# Antibody replacements at the surface of a rhodanese-like protein

The surface this antibody Fv covers is mostly helical. It belongs to a rhodanese-like domain-containing protein from Clostridiaceae, and it offers a hydrophobic patch, a helix running from basic to acidic side chains, and nearby loop and strand residues, including the N-terminus.

Target sequence: MYKDIDITESIKLIDENKDLIILDVRTEEEYKEDGYIKNAKLIPLGRLLFSIDELDGYEDSPILVYCRRGSRSMQACEILEDNGFTELYNMMGGFSKLVNEGPKELWNK

Starting Fv: VH: EVQLQQSGPDLVKPGASVKISCKTSGYTFIASRMHWVKQSHGKSLEWIGGIWAHSGKTSYNQKFKDKATMTVDKSSSTGYMELRSLTSEDSAVYYCTREDFPPYVPPYGIYWGQGTLVTVSS VL: DIQMTQTTSSLSASLGDRVTITCSASQGIFDSLNWYQQKPDGTVKLLIYYADDLESGVPSRFSGSGSGTDYSLTISNLEPEDIATYYCQQFYRGLWTFGGGTKLEIK

Predicted structure:
């Protein structure tokens, strides 16, 4: 079962876990145009199932999944659970809330 | 454009079963989720369940768990819903939907079939 | 189960009016909400997804708003083709629930 976590918890998870996988499930346009969390791996939601092998070996690693506001990343967590991923975090509020409320050093534009 | 073509209409007797098909086009069907929705005459929309095309994994509304069975055939891009032990309460229009998650804008889409009228008569 | 309530089952308005249709969830759904239009012939279309994002091909006079448990659909300049029944639908954690619908009629 994945966990919905708020921006404060998400920031703490990023700061405290060097092994954290940060998964961006937005479109390529959003990634290129709006910015992204540093070290995030981009796999758009519509491509996630076909690209699941890009996450081989990380099935038991902590993965923070985000999108613009949290709905696509929730749906991505459903796909990942279905495919054997065991420690998933959905970032509620998404990139939009992080940009507006979080530290600037966590993301690039 | 994603299009969904449903079978029917169906006229069936009480106690029988009916299987509705929902054919859609396109390579991306495997990455989609299909849902089934009931609408009794003059009533609201009622979710029956959803099925992931790639795995066949289902989620059912508890109300329909013992009434409906959803399946998919990946090779024909077709979903199916079987309703069993039919009663007059099952007379309704049944819709299939396809929930898509494009990797481009707009990143979400839901497309509806034309509906299948099922009439259960004695 | 998450219950979705549209307290107004029927609404009459004049052409050109601004119309607002409301929808409440029994718990927070984190913007996991869609709005649909069902025409009298039974045709259903997605209008708004993720609470406030406009679907492709939907006129800009349609807009969505809200958060938490309370959501709204607004039509800013009512046109004759907007005669329909409007449904909200939540999809939090992959389970769907529809509101009861709001039938919009022209006076």
């Amino acid at each position: 079962m994945y966990k919905d976590i708020d921006i404060t918890e998400s920031i703490k998870l990023i700061d405290e876990n060097k092994d954290l996988i940060i998964l961006d499930v937005r479109t390529e346009e959003e990634y290129k145009e709006d910015g992204y969390i540093k070290n995030a791996k981009l796999i758009p939601l519509g491509r996630l199932l076909f690209s699941i092998d890009e996450l081989d070996g990380y099935e038991d690693s902590p993965i923070l999944v985000y999108c613009r506001r949290g709905s696509r990343s929730m749906q991505a967590c459903e796909i990942l659970e279905d495919n054997g991923f065991t420690e998933l975090y959905n970032m509620m509020g998404g990139f939009s809330k992080l940009v507006n409320e979080g530290p600037k050093e966590l993301w690039n534009k | 454009e994603v299009q969904l073509q449903q079978s029917g209409p169906d006229l069936v007797k009480p106690g029988a079963s009916v299987k509705i098909s929902c054919k859609t086009s396109g390579y991306t069907f495997i990455a989609s989720r299909m849902h089934w929705v009931k609408q009794s005459h003059g009533k609201s929309l009622e979710w029956i369940g959803g099925i992931w095309a790639h795995s066949g994994k289902t989620s059912y509304n508890q109300k329909f768990k013992d009434k409906a069975t959803m399946t998919v055939d990946k090779s024909s891009s077709t979903g199916y819903m079987e309703l069993r032990s039919l009663t007059s309460e099952d007379s309704a229009v049944y819709y299939c939907t396809r929930e898509d998650f494009p990797p481009y804008v707009p990143p979400y889409g839901i497309y509806w079939g034309q509906g299948t009228l099922v009439t259960v008569s004695s | 189960d998450i219950q979705m309530t549209q307290t107004t089952s029927s609404l009459s308005a004049s052409l050109g009016d601004r119309v607002t249709i409301t929808c409440s969830a029994s718990q927070g759904i984190f913007d996991s909400l869609n709005w649909y239009q069902q025409k009298p012939d039974g045709t259903v279309k997605l209008l708004i997804y993720y609470a406030d994002d406009l679907e492709s091909g939907v006129p800009s006079r349609f807009s969505g708003s809200g958060s938490g448990t309370d959501y709204s659909l607004t039509i800013s300049n009512l046109e004759p083709e907007d005669i329909a029944t409007y449904y909200c639908q939540q999809f939090y954690r992959g389970l769907w629930t529809f509101g009861g619908g709001t039938k919009l009629e022209i006076k």

All structures and binding outcomes here come from computation, and none from measurement. Binder residues carry H: for the heavy chain or L: for the light chain, while target residues have no prefix. Numbering is sequential along each chain. Each variant is built from and compared with the current lead, initially the starting Fv.

## H:P103W and L:R93K

Problem: What do H:P103W and L:R93K do to the binder's predicted affinity?

Solution: They lower it sharply. In the current lead, H:P103 in CDR-H3 only grazes the target around P44 and G46. L:R93 in CDR-L3 packs against Y2, hydrogen-bonds to its backbone and forms a salt bridge with D4. The variant cannot be placed reliably. Tryptophan may be too bulky, or lysine may poorly imitate arginine's flat, hydrogen-bonding tip.

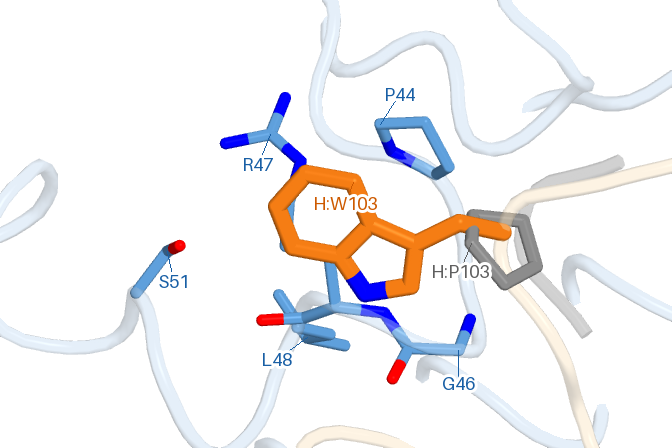
H:P103W laid onto the earlier design's pose near P44, G46 and R47, with the old side chain gray, the new one orange and target residues blue. Throughout, dashed lines are the polar contacts of just the one model drawn; only those that persist from model to model count as bonds in the text.

## H:F101V and H:Y104R

Problem: Which word fits predicted binding with H:F101V and H:Y104R, stronger or weaker?

Solution: Weaker, by far. Within CDR-H3, H:F101 lies against L45 and Q75 and shares a backbone hydrogen bond with G46, while H:Y104 brushes T27 and E29. No dependable complex emerges. Valine is plausibly too short to replace the ring, though the arginine may also contribute.

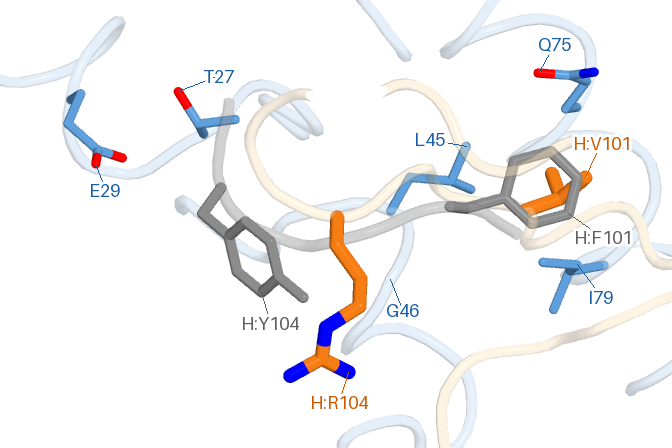
H:F101V and H:Y104R laid onto the earlier design's pose, with T27, E29, L45 and Q75.

## H:E99V and L:R93Y

Problem: Would you expect H:E99V and L:R93Y to loosen the binder's hold?

Solution: Yes, the modelled hold loosens greatly. Valine cannot make the side-chain hydrogen bond that H:E99 in CDR-H3 offers Q75, and tyrosine lacks the charge that pairs L:R93 with D4. Either loss could matter, but the new arrangement is too uncertain to read.

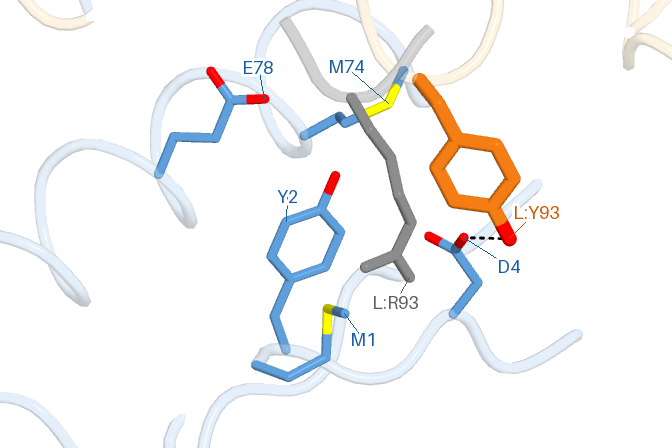
L:R93Y beside target Y2, D4 and M74.

## H:S55D and H:Y104I

Problem: Is the binder improved by H:S55D and H:Y104I?

Solution: It appears not; predicted binding worsens. H:S55 in CDR-H2 lightly touches D82, whereas aspartate finds no lasting partner, perhaps fitting poorly beside that acid. H:I104 gains a hydrogen bond from its backbone to T27. Elsewhere, contacts form with G46 and L49, but H:I30 and H:A31 leave F50, and H:R33 loses its salt bridge with E78. Neither replacement can be blamed alone.

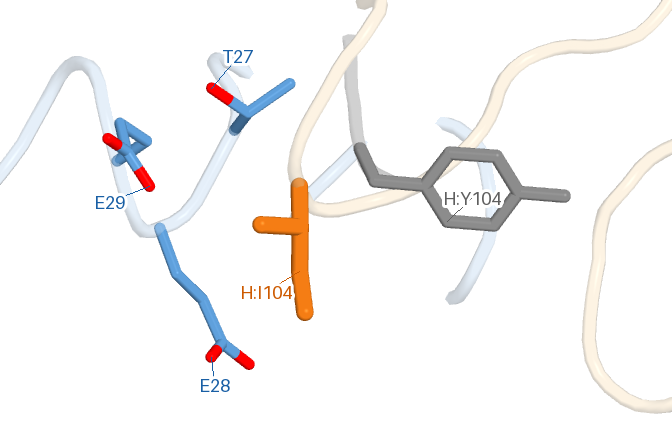
H:Y104I beside target T27, E28 and E29.

## H:Y104M and L:D53L

Problem: Are H:Y104M and L:D53L likely to make the binder stickier?

Solution: No, predicted binding is about the same. H:M104 skims T27 much as the tyrosine does, and CDR-L2 position L:53 only just reaches R69 with either side chain. Both seem peripheral, and the starting Fv remains the current lead.

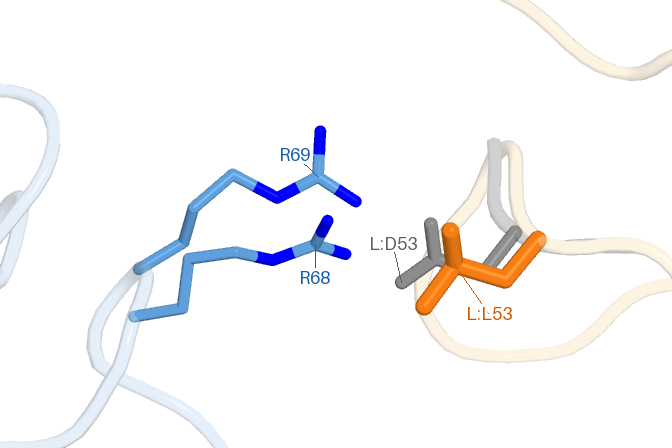
L:D53L beside target R68 and R69.

## H:P103A and L:R93N

Problem: What is the verdict on H:P103A with L:R93N?

Solution: Detrimental to predicted binding. H:A103 settles against P44, which the proline only grazes. L:N93, however, gives up the Y2 and D4 contacts for faint ones with M74 and E78. Losing arginine's reach and charge probably outweighs the added packing.

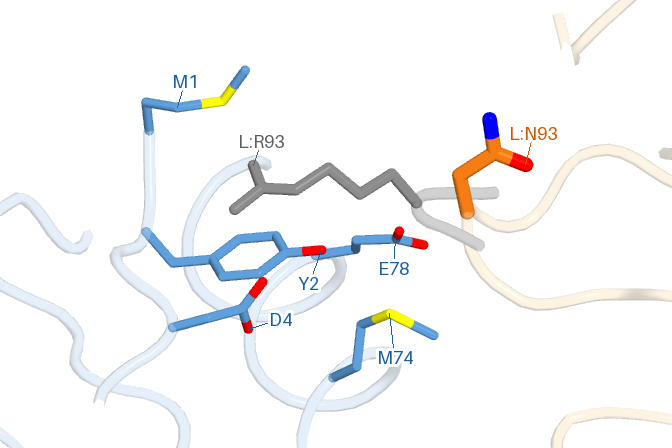
L:R93N with target Y2, D4, M74 and E78.

## H:H54K

Problem: What does H:H54K do to predicted affinity?

Solution: It raises it, and this variant becomes the current lead. The CDR-H2 histidine rests against L49, while lysine instead hydrogen-bonds to N83. A long, positive side chain may suit this acidic end of the helix.

The surroundings shift too. H:W52 gains packing with D82, H:P103 meets F50, and H:Y108 hydrogen-bonds to Q75. Lost are the H:I30 contact with F50, the H:K57 salt bridge with D82 and the H:F101 backbone bond to G46. The benefit may reflect this whole rearrangement.

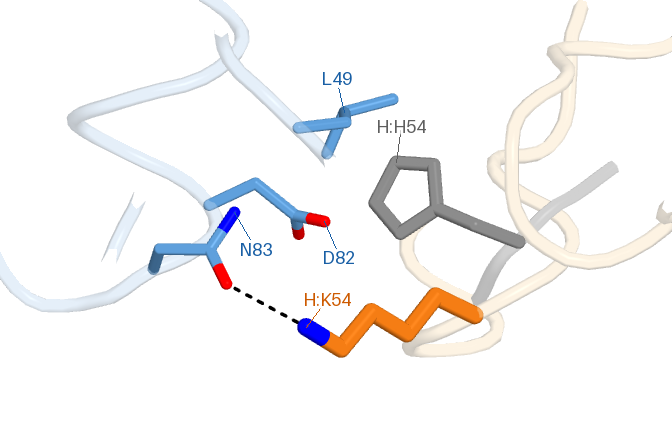
H:H54K with target L49, D82 and N83.

## H:F101L and H:Y108W

Problem: Is predicted binding stronger or weaker with H:F101L and H:Y108W?

Solution: Much weaker. In the current lead, H:F101 nestles among L45, Q75 and I79, and H:Y108, also in CDR-H3, hydrogen-bonds to Q75. The variant has no trustworthy placement. Leucine lacks the flat ring, and tryptophan is larger and has no hydroxyl, so exact shape may matter at either site.

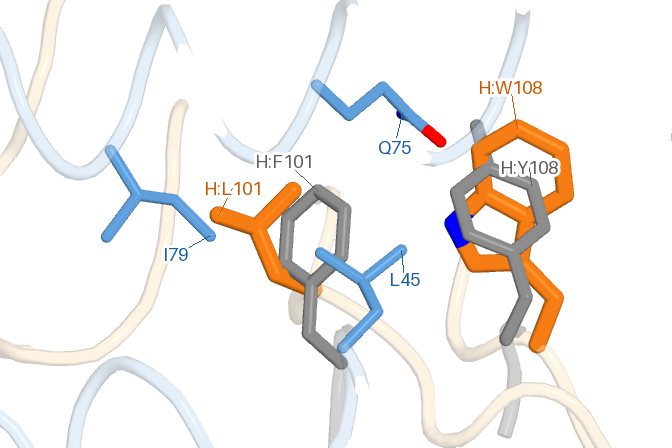
H:F101L and H:Y108W with target L45, Q75 and I79.

## L:S32K

Problem: Would you expect L:S32K to loosen the hold on the target?

Solution: Yes, it is predicted to loosen severely. L:S32 in CDR-L1 hydrogen-bonds to S71. The lysine's contacts are unresolved, but a long cation probably fits badly in a serine's space, especially near R72.

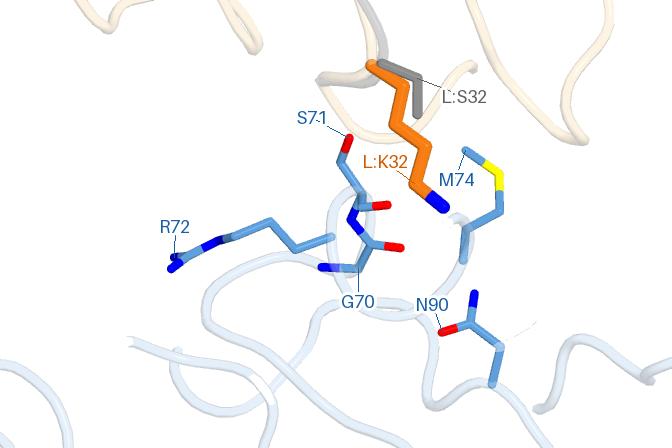
L:S32K laid onto the earlier design's pose near G70, S71 and R72.

## H:K57Y

Problem: Does H:K57Y improve the binder?

Solution: Apparently not; computed binding is far worse. H:K57 in CDR-H2 now only brushes E81 and D82, whereas tyrosine packs against D82 and hydrogen-bonds to its backbone. H:F101 also regains its bond to G46. However, H:K54 abandons N83 for L49, and packing is lost between H:W52 and D82 and between H:P103 and F50. The local gain seems to undo much of the arrangement that comes with H:H54K.

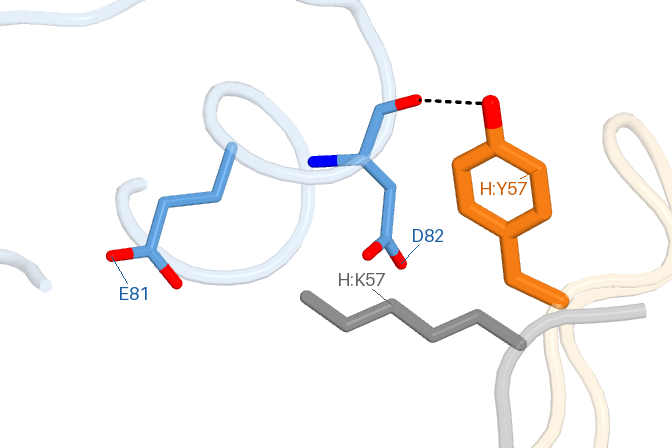
H:K57Y beside target E81 and D82.

## H:S55K

Problem: Is H:S55K likely to make the binder stickier?

Solution: No, it is predicted to be far less sticky. H:S55 hydrogen-bonds to D82 in the current lead, and lysine yields no convincing complex despite its complementary charge. Since the aspartate variant also fares worse, small size and hydrogen-bond geometry may count for more than charge here.

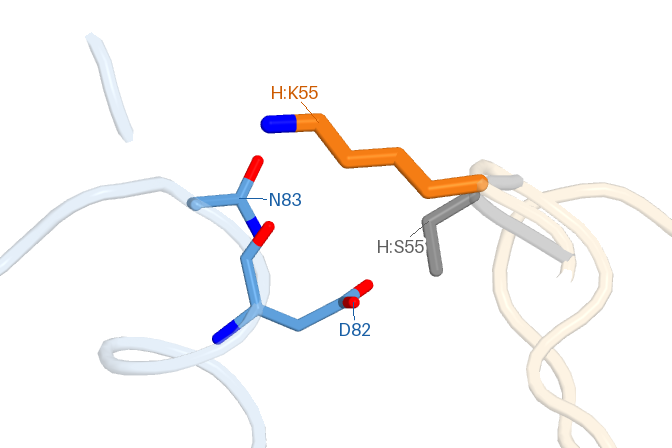
H:S55K laid onto the earlier design's pose near D82 and N83.

## L:R93V

Problem: What is the verdict on L:R93V?

Solution: Strongly detrimental, by prediction. The bound geometry is uncertain, but a short, nonpolar side chain cannot reproduce arginine's salt bridge with D4 or its hydrogen bond to Y2. This single replacement shows that L:R93 matters in its own right, which the earlier pairs only suggest.

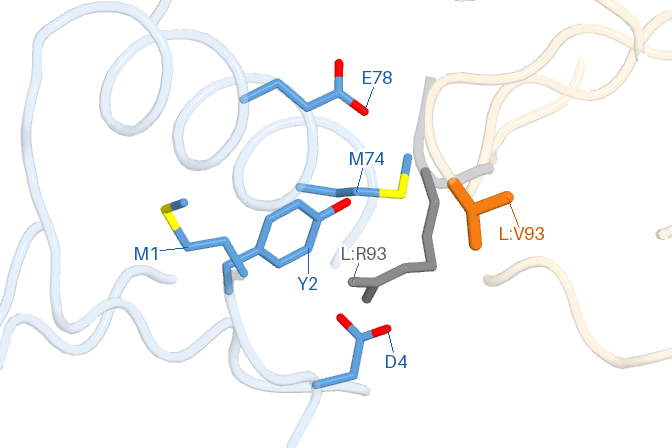
L:R93V laid onto the earlier design's pose near M1, Y2 and D4.

## H:P102D and L:F30W

Problem: What do H:P102D and L:F30W do to modelled affinity?

Solution: They raise it, and both join the current lead. H:P102 in CDR-H3 scarcely reaches G46, while the aspartate lies against F50. In CDR-L1, tryptophan keeps phenylalanine's contact with M92. Packing also appears between H:T28 and F50, H:P103 and G46, and L:Y50 and S71. Removing a rigid proline may let the loop settle around F50, though the tryptophan's share is unknown.

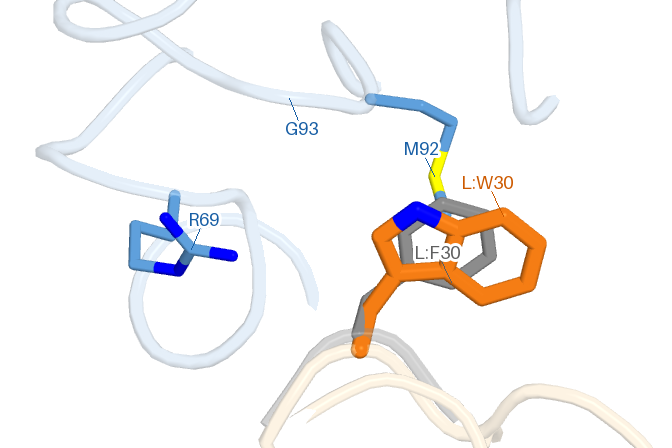
L:F30W with target R69, M92 and G93.

## H:Y104G and L:W30L

Problem: Stronger or weaker: which describes predicted binding with H:Y104G and L:W30L?

Solution: Much stronger, so both are carried forward. Position H:104 has no persistent target contact before or after, and leucine sits against M92 as tryptophan does. The contacts therefore do not explain the gain. Glycine might ease the turn of CDR-H3, or leucine might fit M92 more comfortably.

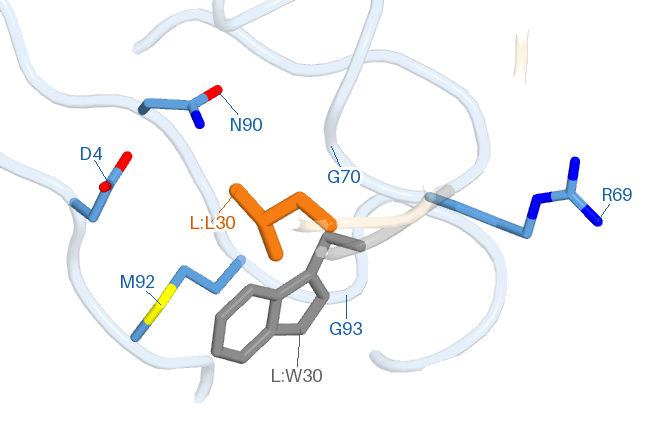
L:W30L with target R69, N90 and M92.

## L:S32Q and L:Y50D

Problem: Would you expect L:S32Q and L:Y50D to loosen the binder's grip?

Solution: Yes, the computed grip is far looser. L:S32 hydrogen-bonds to S71, while L:Y50 in CDR-L2 covers S71, R72 and Q75 and hydrogen-bonds to Q75. Where the variant would sit is unclear. Glutamine may crowd the serine's site, and aspartate, although opposite in charge to R72, lacks the ring's broad surface.

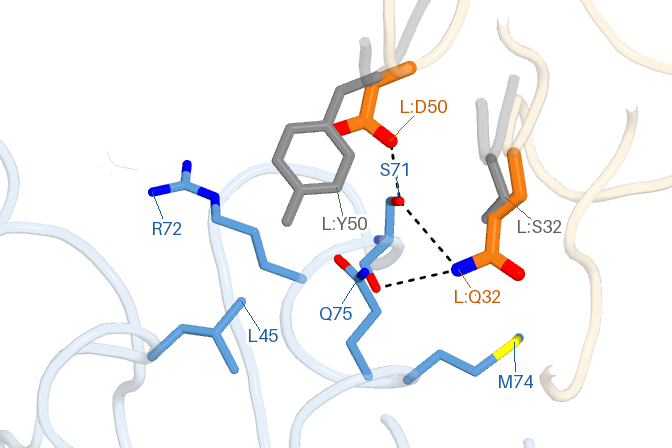
L:S32Q and L:Y50D with target S71, R72 and Q75.

## L:Y50K

Problem: Is the binder improved by L:Y50K?

Solution: It appears not; predicted binding falls steeply. Lysine still lies against R72 but brings two positive charges together, and the tyrosine's contacts with S71 and Q75 disappear. With variants of either charge faring badly, loss of the ring is a plausible common cause, compounded here by repulsion.

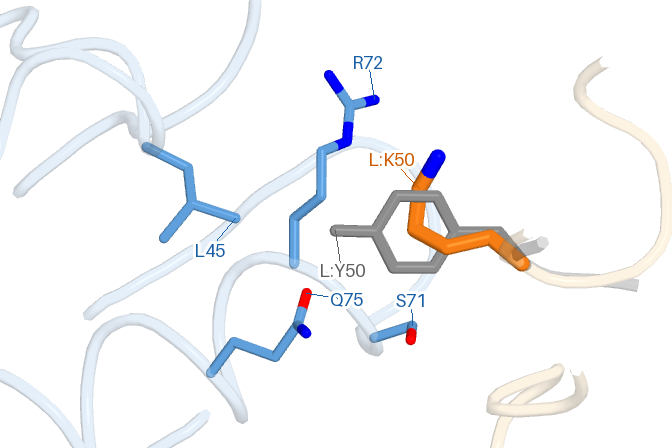
L:Y50K with target S71, R72 and Q75.

## The overall best design

The best design carries H:H54K, H:P102D, H:Y104G and L:F30L, the last reached by way of tryptophan. It is predicted to bind far better than the starting Fv, and its interface is modelled with confidence.

Final Fv: VH: EVQLQQSGPDLVKPGASVKISCKTSGYTFIASRMHWVKQSHGKSLEWIGGIWAKSGKTSYNQKFKDKATMTVDKSSSTGYMELRSLTSEDSAVYYCTREDFDPGVPPYGIYWGQGTLVTVSS VL: DIQMTQTTSSLSASLGDRVTITCSASQGILDSLNWYQQKPDGTVKLLIYYADDLESGVPSRFSGSGSGTDYSLTISNLEPEDIATYYCQQFYRGLWTFGGGTKLEIK

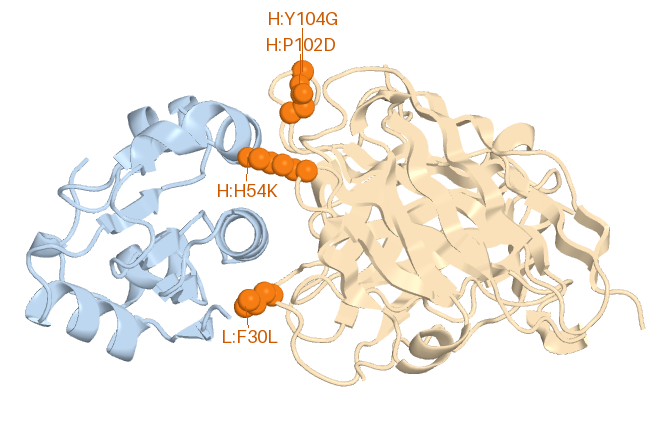
The whole final complex, with the target pale blue, the binder pale orange and side chains that differ from the start as orange spheres.

## What this target wants from a binder

The predictions favor aromatic rings against the helix around Q75, supplied by H:F101, H:Y108, L:Y50 and L:F91, with H:W52 farther along at I79. Among these, only L:Y50 is tested alone. They also favor arginine at L:93 for Y2 and D4, lysine at H:54 for N83, and small hydrogen-bonding serines at L:32 and H:55 for S71 and D82. Untested salt bridges link H:R33 to E78, and L:D31 and L:D52 to R69.

Toward the edges, the favored combination has H:D102 and H:P103 against F50, glycine at H:104 and hydrophobic leucine at L:30 against M92, although that evidence comes from paired replacements.

The predictions argue against lengthening the two serines, shortening L:R93, shrinking H:F101 or putting a charge at L:50. They also disfavor tyrosine at H:57, where new contacts come at the expense of neighboring ones.